# Fitting a nanobody to a carboxymuconolactone decarboxylase-like protein

The target, a carboxymuconolactone decarboxylase-like domain-containing protein from Pseudomonadota: MSRISPLSAPYPQDIQTAFDRIMGPGVPPLVLFSTLAKSERAWRKFMGGSLLDGSVLTLRQRELVINRVCARTGCEYEWGVHVLAFSKAAGLSREDIAETLRYPLNGTHWSADEAALLSTIDSLHDRATLSTAEFELAREHLNEEQILEVLMLAGFYRTVSYIANGLDLPLEKHAARFSAFNPG

The starting binder, a nanobody: QVQLVESGGGSVQAGGSLRLSCVASGDIDDFSILGWFRQAPGKEREGVAALSTIYDSTYYADSVKGRFTVSLDNAKNTVYLQMNSLKPEDTALYYCAARLEFFFFSLDPKDWDYWGQGTQVTVSA

The two are predicted to dock like this:
Amino acid sequence: MSRISPLSAPYPQDIQTAFDRIMGPGVPPLVLFSTLAKSERAWRKFMGGSLLDGSVLTLRQRELVINRVCARTGCEYEWGVHVLAFSKAAGLSREDIAETLRYPLNGTHWSADEAALLSTIDSLHDRATLSTAEFELAREHLNEEQILEVLMLAGFYRTVSYIANGLDLPLEKHAARFSAFNPG
Amino acid sequence: QVQLVESGGGSVQAGGSLRLSCVASGDIDDFSILGWFRQAPGKEREGVAALSTIYDSTYYADSVKGRFTVSLDNAKNTVYLQMNSLKPEDTALYYCAARLEFFFFSLDPKDWDYWGQGTQVTVSA
């Protein structure tokens, strides 16, 4: 049960317009969105900070980062929504999705570039920084602009994790579940 | 490789009906949104109708609302466009289209991932 009751329909027109743009006309908003909409300032800052429009990362890279952040924070809510909404478009196999949950990383599953990407997220999760060696490894596979994007995504989805976990948001009906993708 | 194949186009008098079909070569549930676009001679391609496979919601352009119905038959891997009360203004090449991504709804053709070749609909006065 959510610790903050979400905003209920009917919504203010600007909020309804934003929900329609994100979800499509006639589709109810995610609980995350209707909860954030309880505060105009929270909603505006959330929408303004989105990194889902265009990217210097491929869709696969972006979704790996987001899924790994949410896996490491235990944020089933957001992990499940992103698996539902983006995994097929991102080219993530069922095994890829399951392997985002495995800690430590399975070094035989991921290519060198993707292992570097995911280990960067693990270091940020564990220590909120990168060592010189970890940064140099990331730089072997990512340019400076891409590394900035990775860092920003990691921070943004940690914030999303705090909201979803901290407010005990109910899981979305159609979203993927951790239990459906347990790695062996 | 995903392929979308339209059928059911043709000529009809104003006030008549046509049903367009679009068969997907892959599992149609792999797409988040299925839709129909049209392009009249000398005009830009425009969205006509769309259907979410996740939420079963539908969208219709204002010019066709109440006259056209989009539907999905999962067993036949087919999306349909039922067009009733047709007008000469509905004359166009009609395209089936599909999106992998669900969020950030868009009728901009550039945001759609897969396209059929189109089927011609001609409505005479």
């Amino acid at each position: 049960m959510s610790r903050i009751s979400p905003l209920s329909a009917p919504y203010p027109q600007d909020i309804q317009t934003a929900f329609d743009r994100i979800m499509g006309p006639g589709v109810p908003p995610l609980v995350l969105f209707s909860t954030l909409a309880k505060s105009e300032r929270a909603w505006r800052k959330f929408m303004g900070g989105s990194l889902l429009d265009g990217s210097v990362l491929t869709l696969r890279q972006r979704e790996l980062v987001i899924n790994r952040v949410c896996a490491r924070t235990g944020c089933e809510y957001e992990w499940g929504v992103h698996v539902l909404a983006f995994s097929k478009a991102a080219g993530l196999s069922r095994e890829d999705i399951a392997e985002t949950l495995r800690y430590p990383l399975n070094g035989t599953h991921w290519s060198a570039d993707e292992a570097a990407l995911l280990s960067t997220i693990d270091s940020l999760h564990d220590r909120a920084t990168l060592s010189t060696a970890e940064f140099e490894l990331a730089r072997e596979h990512l340019n400076e602009e891409q590394i900035l994007e990775v860092l920003m995504l990691a921070g943004f989805y940690r914030t999303v994790s705090y909201i979803a976990n901290g407010l005990d948001l109910p899981l979305e009906k159609h979203a993927a579940r951790f239990s459906a993708f347990n790695p062996g | 490789q995903v392929q979308l194949v339209e059928s059911g186009g043709g000529s009809v008098q104003a006030g008549g009906s046509l049903r367009l079909s679009c068969v997907a070569s892959g599992d149609i549930d792999d797409f988040s949104i299925l839709g129909w676009f049209r392009q009249a001679p000398g005009k830009e391609r425009e969205g006509v109708a769309a259907l979410s496979t996740i939420y079963d919601s539908t969208y219709y352009a204002d010019s066709v609302k109440g006259r056209f119905t989009v539907s999905l038959d999962n067993a036949k891997n087919t999306v349909y466009l039922q067009m009733n009360s047709l007008k000469p203004e509905d004359t166009a090449l009609y395209y089936c289209a599909a999106r992998l991504e669900f969020f950030f709804f868009s009728l901009d053709p550039k945001d759609w991932d897969y396209w059929g070749q189109g089927t011609q609909v001609t409505v005479s006065a």

The site combines helical target residues, including Arg21 to Met23 and Leu84 to Ala89, with loop residues such as Pro25, Val27 and His174. The nanobody meets it through its binding loops: Asp30 in CDR1, Ile54 and Tyr55 in CDR2, and positions 100 to 105 in CDR3. Numbering is sequential along each chain, with no antibody scheme.

All structures and binding effects here are computed by a model, not measured. Each mutant is built on, and compared with, the baseline, meaning the best design so far.

## 1. L100E/E101D

What happens when CDR3 gains one acid and has another shortened?

Prediction: Binding is much weaker. Originally, Leu100 rests on the target's Ala89, and Glu101 on Phe86 and Ala89. The mutant cannot be placed reliably, but extra charge and shorter reach may both suit this nonpolar patch poorly.

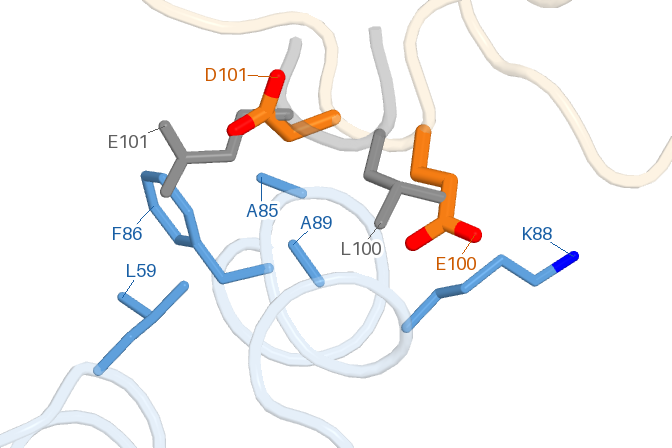
L100E/E101D near the target's Phe86, Lys88 and Ala89, with old side chains gray, new ones orange and target residues blue. These views use one predicted model apiece and draw its polar contacts as dashes; the discussion ignores those that don't recur across predictions.

## 2. L100P

Can proline stand in for leucine in CDR3?

Prediction: The mutant binds more weakly. Both residues touch the target's Ala89, so the cost may lie in proline's constraint on the backbone.

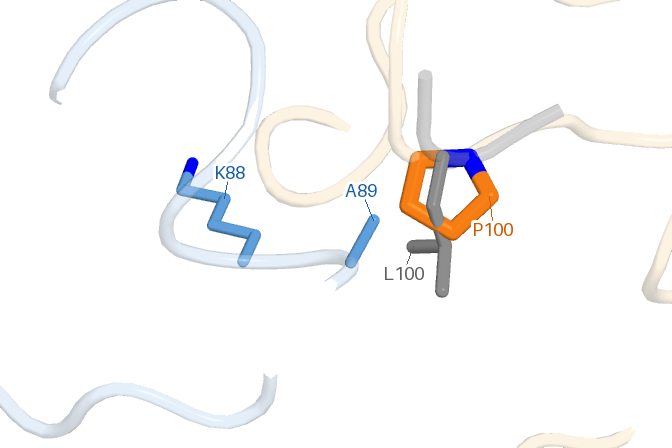
L100P beside the target's Lys88 and Ala89.

## 3. Y55R/F103M

What if arginine and methionine replace aromatic rings in CDR2 and CDR3?

Prediction: Affinity is far lower. In the baseline, Tyr55 meets the target's Val27 and His174, while Phe103 nestles among Ile22, Met23, Leu30, Val81, Ala85 and Phe86. The mutant's placement is uncertain, and either mutation could be responsible.

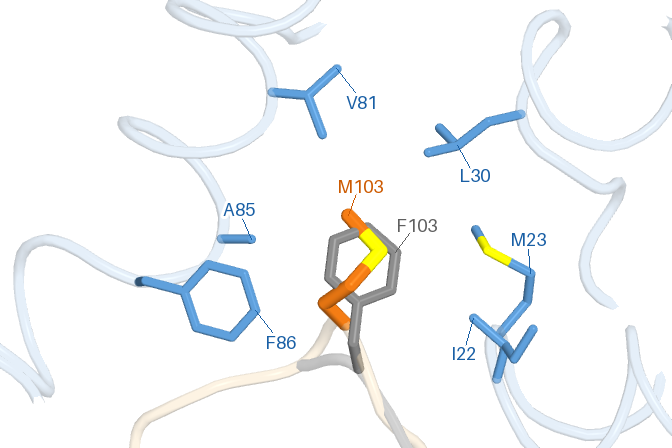
F103M among the target's Ile22, Met23, Leu30, Val81, Ala85 and Phe86.

## 4. I54V

Does one carbon matter at this CDR2 position?

Prediction: Affinity is lower. Ile54 touches the target's Leu84 and His174. Valine keeps His174 and adds a backbone hydrogen bond to it, but loses Leu84, which may matter in this setting.

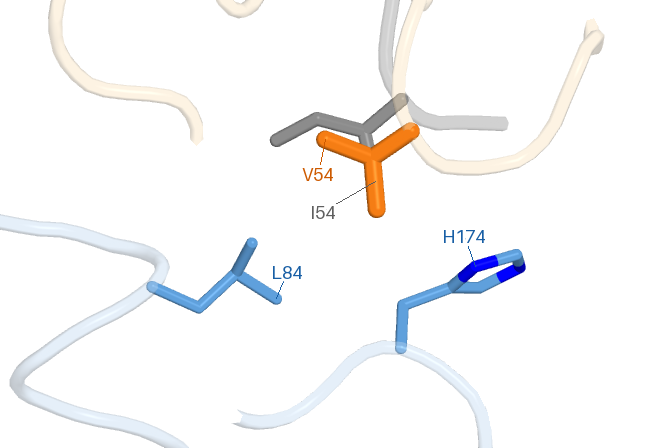
I54V beside the target's Leu84 and His174.

## 5. Y55N

Can a small amide replace the CDR2 tyrosine?

Prediction: The loss is large, and no dependable complex emerges. Asparagine probably cannot supply the broad surface that tyrosine lays against the target's Val27 and His174.

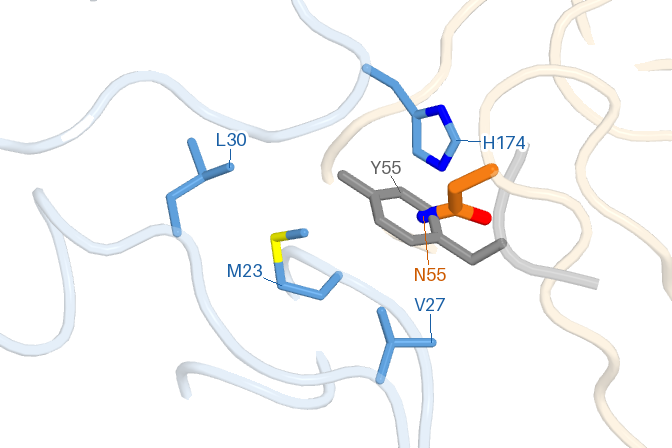
Y55N near the target's Met23, Val27 and His174.

## 6. F102T

How does a small, polar side chain fare in mid-CDR3?

Prediction: The mutant binds much more weakly. Phe102 lies against the target's Met23, and threonine may offer too little hydrophobic surface, although its position is too uncertain to tell.

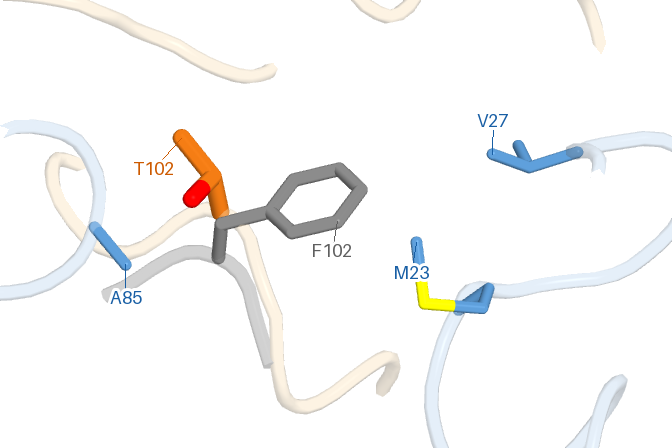
F102T near the target's Met23, Val27 and Ala85.

## 7. F102L

What about leucine at the same position?

Prediction: The mutant binds more tightly. Leucine trades the target's Met23 for Leu84 and Ala85, and its backbone forms a hydrogen bond with that of Ala85. A flexible, nonpolar side chain seems to let the loop settle against this helix. F102L enters the baseline.

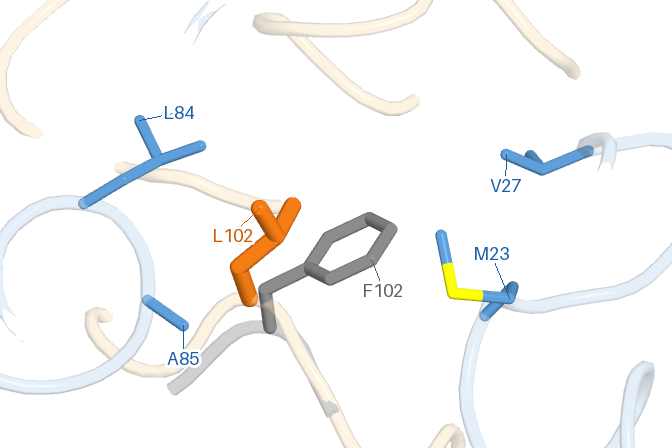
F102L with the target's Met23, Leu84 and Ala85.

## 8. S52N/F103L

What follows from an amide in CDR2 and another leucine in CDR3?

Prediction: Affinity is higher. The binder's Ser52 has no stable contact, whereas asparagine grazes the target's Met23 and Val27. Leu103 keeps Ile22, Met23, Ala85 and Phe86 while giving up Leu30 and Val81. Fit may matter more than bulk, but neither mutation can be credited alone. Both join the baseline.

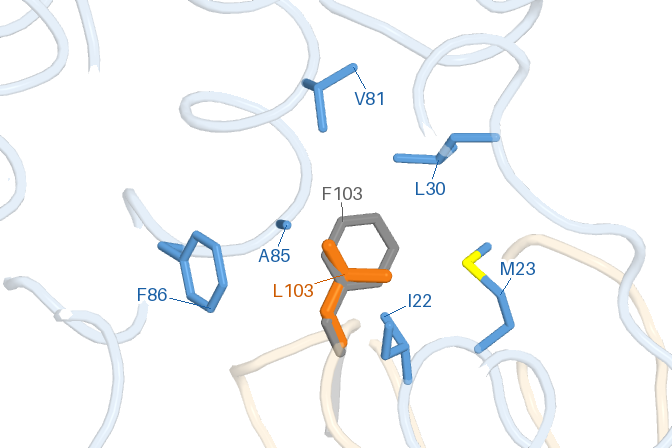
F103L among the target's Ile22, Met23, Ala85 and Phe86.

## 9. I54L/S57T

How does CDR2 respond to two conservative swaps?

Prediction: Binding is weaker. Ile54 by now touches only the target's His174, and leucine adds Leu84. Thr57 presses on Gly26 and Val27, which serine only brushes. However, the binder's Tyr55 loses a baseline contact with the target's Met23, suggesting an unfavorable loop shift.

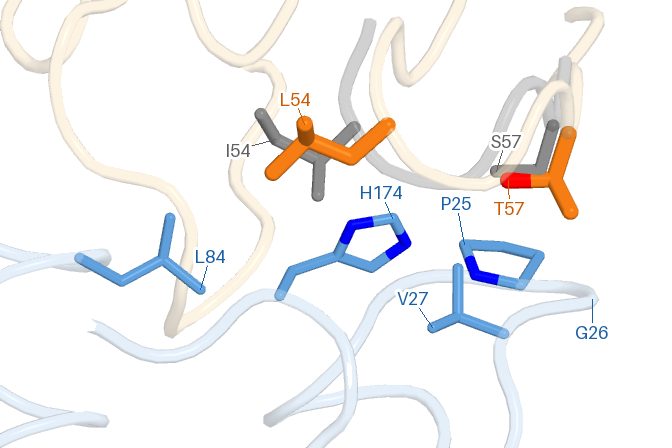
I54L/S57T near the target's Gly26, Val27, Leu84 and His174.

## 10. L103K/F104Y

Can the middle of CDR3 take a charge and a hydroxyl?

Prediction: Affinity falls sharply, leaving no trustworthy arrangement. Leu103 occupies a hydrophobic patch, and Phe104 now lies against the target's Ile22, Leu52 and Phe86. Burying lysine there is probably costly, though tyrosine may contribute.

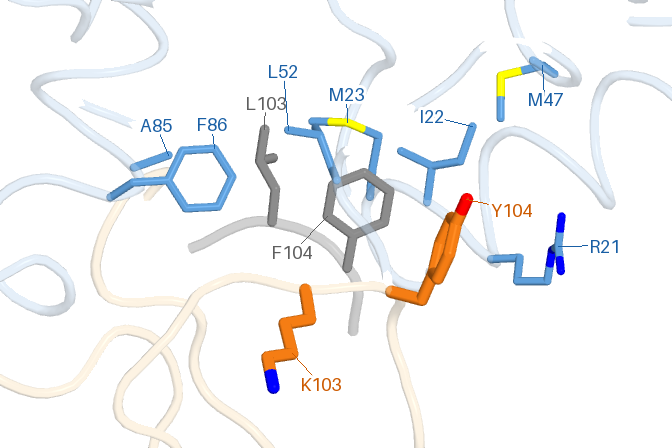
L103K/F104Y near the target's Ile22, Met23, Leu52 and Phe86.

## 11. L100F/L102F

What if two CDR3 leucines become rings?

Prediction: The mutant binds far more weakly. Position 100 retains the target's Lys88 and Ala89, and position 102 retains Leu84 and Ala85, but the backbone hydrogen bond to Ala85 disappears. This agrees with mutant 7, though Phe100 may add to the loss.

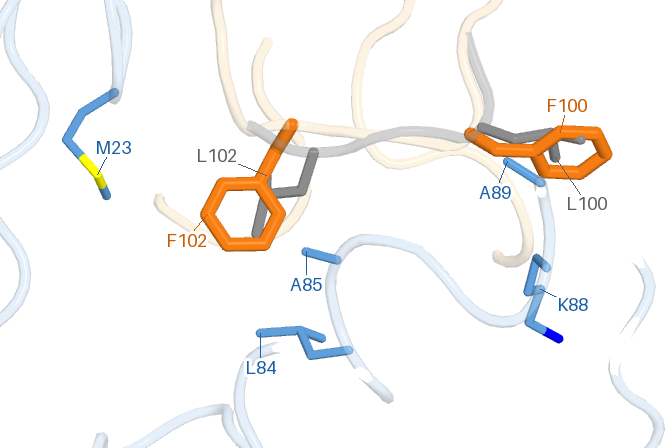
L100F/L102F beside the target's Leu84, Ala85, Lys88 and Ala89.

## 12. T58W/F105E

What does a ring in CDR2 do alongside an acid in CDR3?

Prediction: A large loss follows. Neither residue at 58 holds a lasting target contact. Glu105 preserves phenylalanine's backbone hydrogen bond to the target's Arg21 and its contact with Gly24, but loses Pro25. Rings pack well against proline, making this a plausible cause.

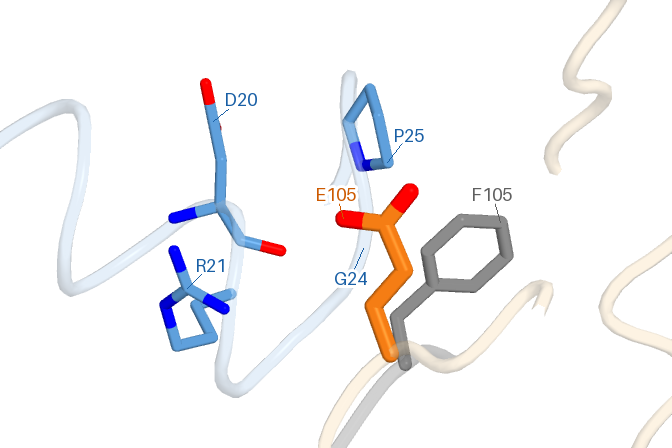
F105E near the target's Arg21, Gly24 and Pro25.

## 13. N52H/F104G

What if CDR2 gains histidine while CDR3 sheds a side chain?

Prediction: Affinity is much lower. The binder's His52 goes beyond asparagine's light touch, hydrogen bonding to the target's Met23 backbone and leaning on Val27. Gly104 keeps the backbone bond to Ile22 but loses all packing against Ile22, Leu52 and Phe86, which likely outweighs those additions.

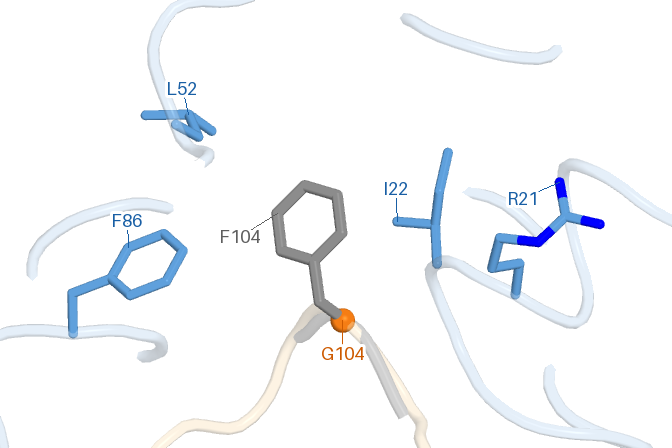
F104G near the target's Ile22, Leu52 and Phe86.

## 14. Y59K

Can lysine replace the tyrosine at the end of CDR2?

Prediction: Binding weakens greatly. Tyr59 only skims the target's Pro25, while lysine makes fuller contact, so the contacts do not explain this result.

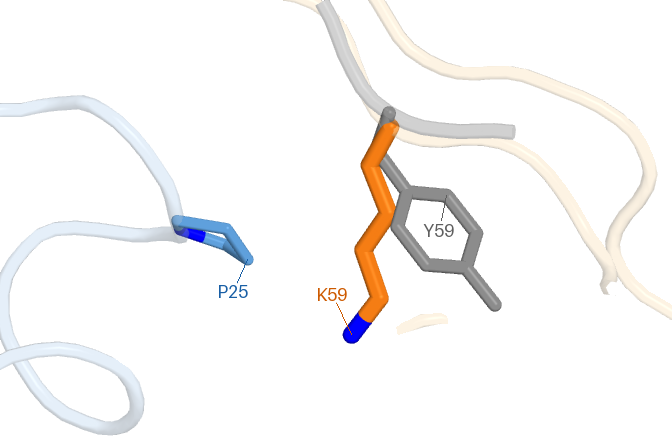
Y59K beside the target's Pro25.

## 15. I54Y/L102I

How does a ring in CDR2 combine with leucine's isomer in CDR3?

Prediction: The loss is substantial. Position 54 still meets the target's His174. Ile102 keeps Leu84 and the backbone bond to Ala85, but no longer packs against Ala85. The binder's Tyr55 also loses Met23, while Phe105 gains a backbone bond to Ile22. Either new shape could be unsettling the fit.

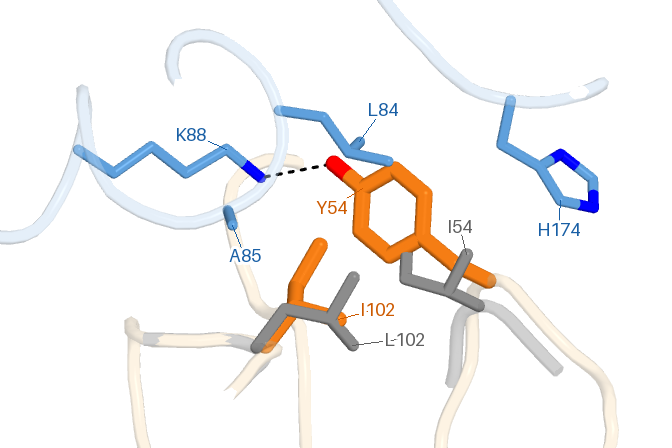
I54Y/L102I near the target's Leu84, Ala85 and His174.

## 16. F105T

Is threonine enough at this CDR3 position?

Prediction: The mutant binds much more weakly. As with glutamate, the backbone bond to the target's Arg21 and the Gly24 contact survive while Pro25 is lost. This single mutation strengthens the inference that the ring on Pro25 matters.

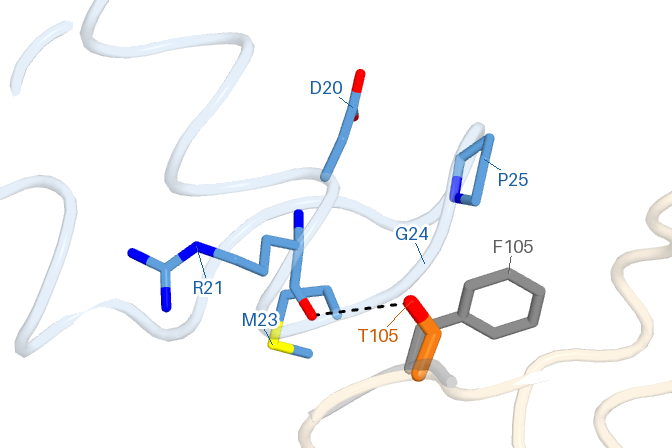
F105T near the target's Arg21, Gly24 and Pro25.

## 17. I54V/L100Q

What happens when valine in CDR2 accompanies glutamine in CDR3?

Prediction: Affinity is essentially unchanged, and the baseline stays. Gln100 meets the target's Lys88 and Ala89 just as leucine does. Val54 touches His174 and, unlike in mutant 4, Leu84, so its effect may depend on the surrounding residues.

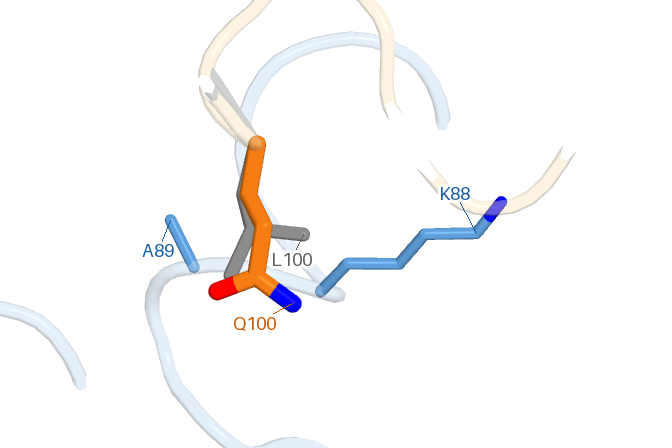
L100Q beside the target's Lys88 and Ala89.

## 18. E101L

Does a nonpolar residue suit the place of CDR3's glutamate?

Prediction: Binding is weaker. Leucine keeps the target's Phe86 but loses Ala89, and the salt bridge between the binder's Asp30 and the target's Lys88 disappears. Glutamate may help position the loops against this helix.

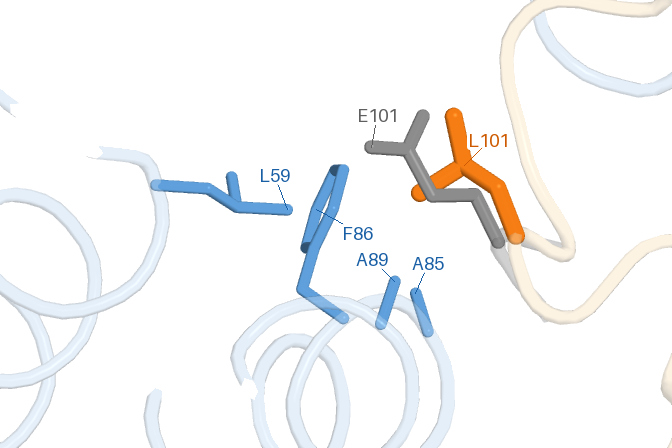
E101L near the target's Phe86 and Ala89.

## What this target wants from a binder

The best design, S52N/F102L/F103L, has a confidently modelled interface and is predicted to bind far more tightly than the start.

Its sequence: QVQLVESGGGSVQAGGSLRLSCVASGDIDDFSILGWFRQAPGKEREGVAALNTIYDSTYYADSVKGRFTVSLDNAKNTVYLQMNSLKPEDTALYYCAARLELLFFSLDPKDWDYWGQGTQVTVSA

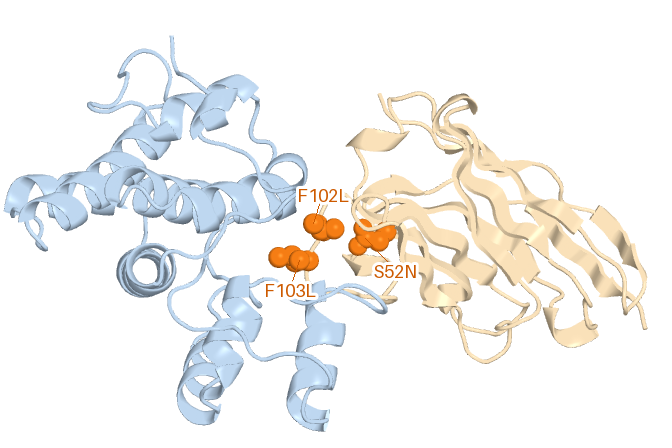
The final complex, with the target pale blue, the binder pale orange and side chains that differ from the start as orange spheres.

The predictions favor a hydrophobic CDR3 core with backbone hydrogen bonds to the target's Arg21, Ile22 and Ala85. Leucine suits position 102 against Leu84 and Ala85, and also 103 when paired with the binder's Asn52. Phenylalanine is favored at 104, over the target's Ile22, Leu52 and Phe86, and at 105, over Pro25.

Around this core, they favor keeping Tyr55, Glu101 and Tyr59, the last for unclear reasons. Asp30 pairs with the target's Lys88 but is never varied. Isoleucine at 54 and leucine at 100 serve well, and valine and glutamine together do about equally.

The predictions discourage proline at 100, threonine or a ring at 102, and removing the rings at 55 and 105. Stripping position 104 or adding charge at 100 or 103 also looks risky, though that evidence comes only from double mutants.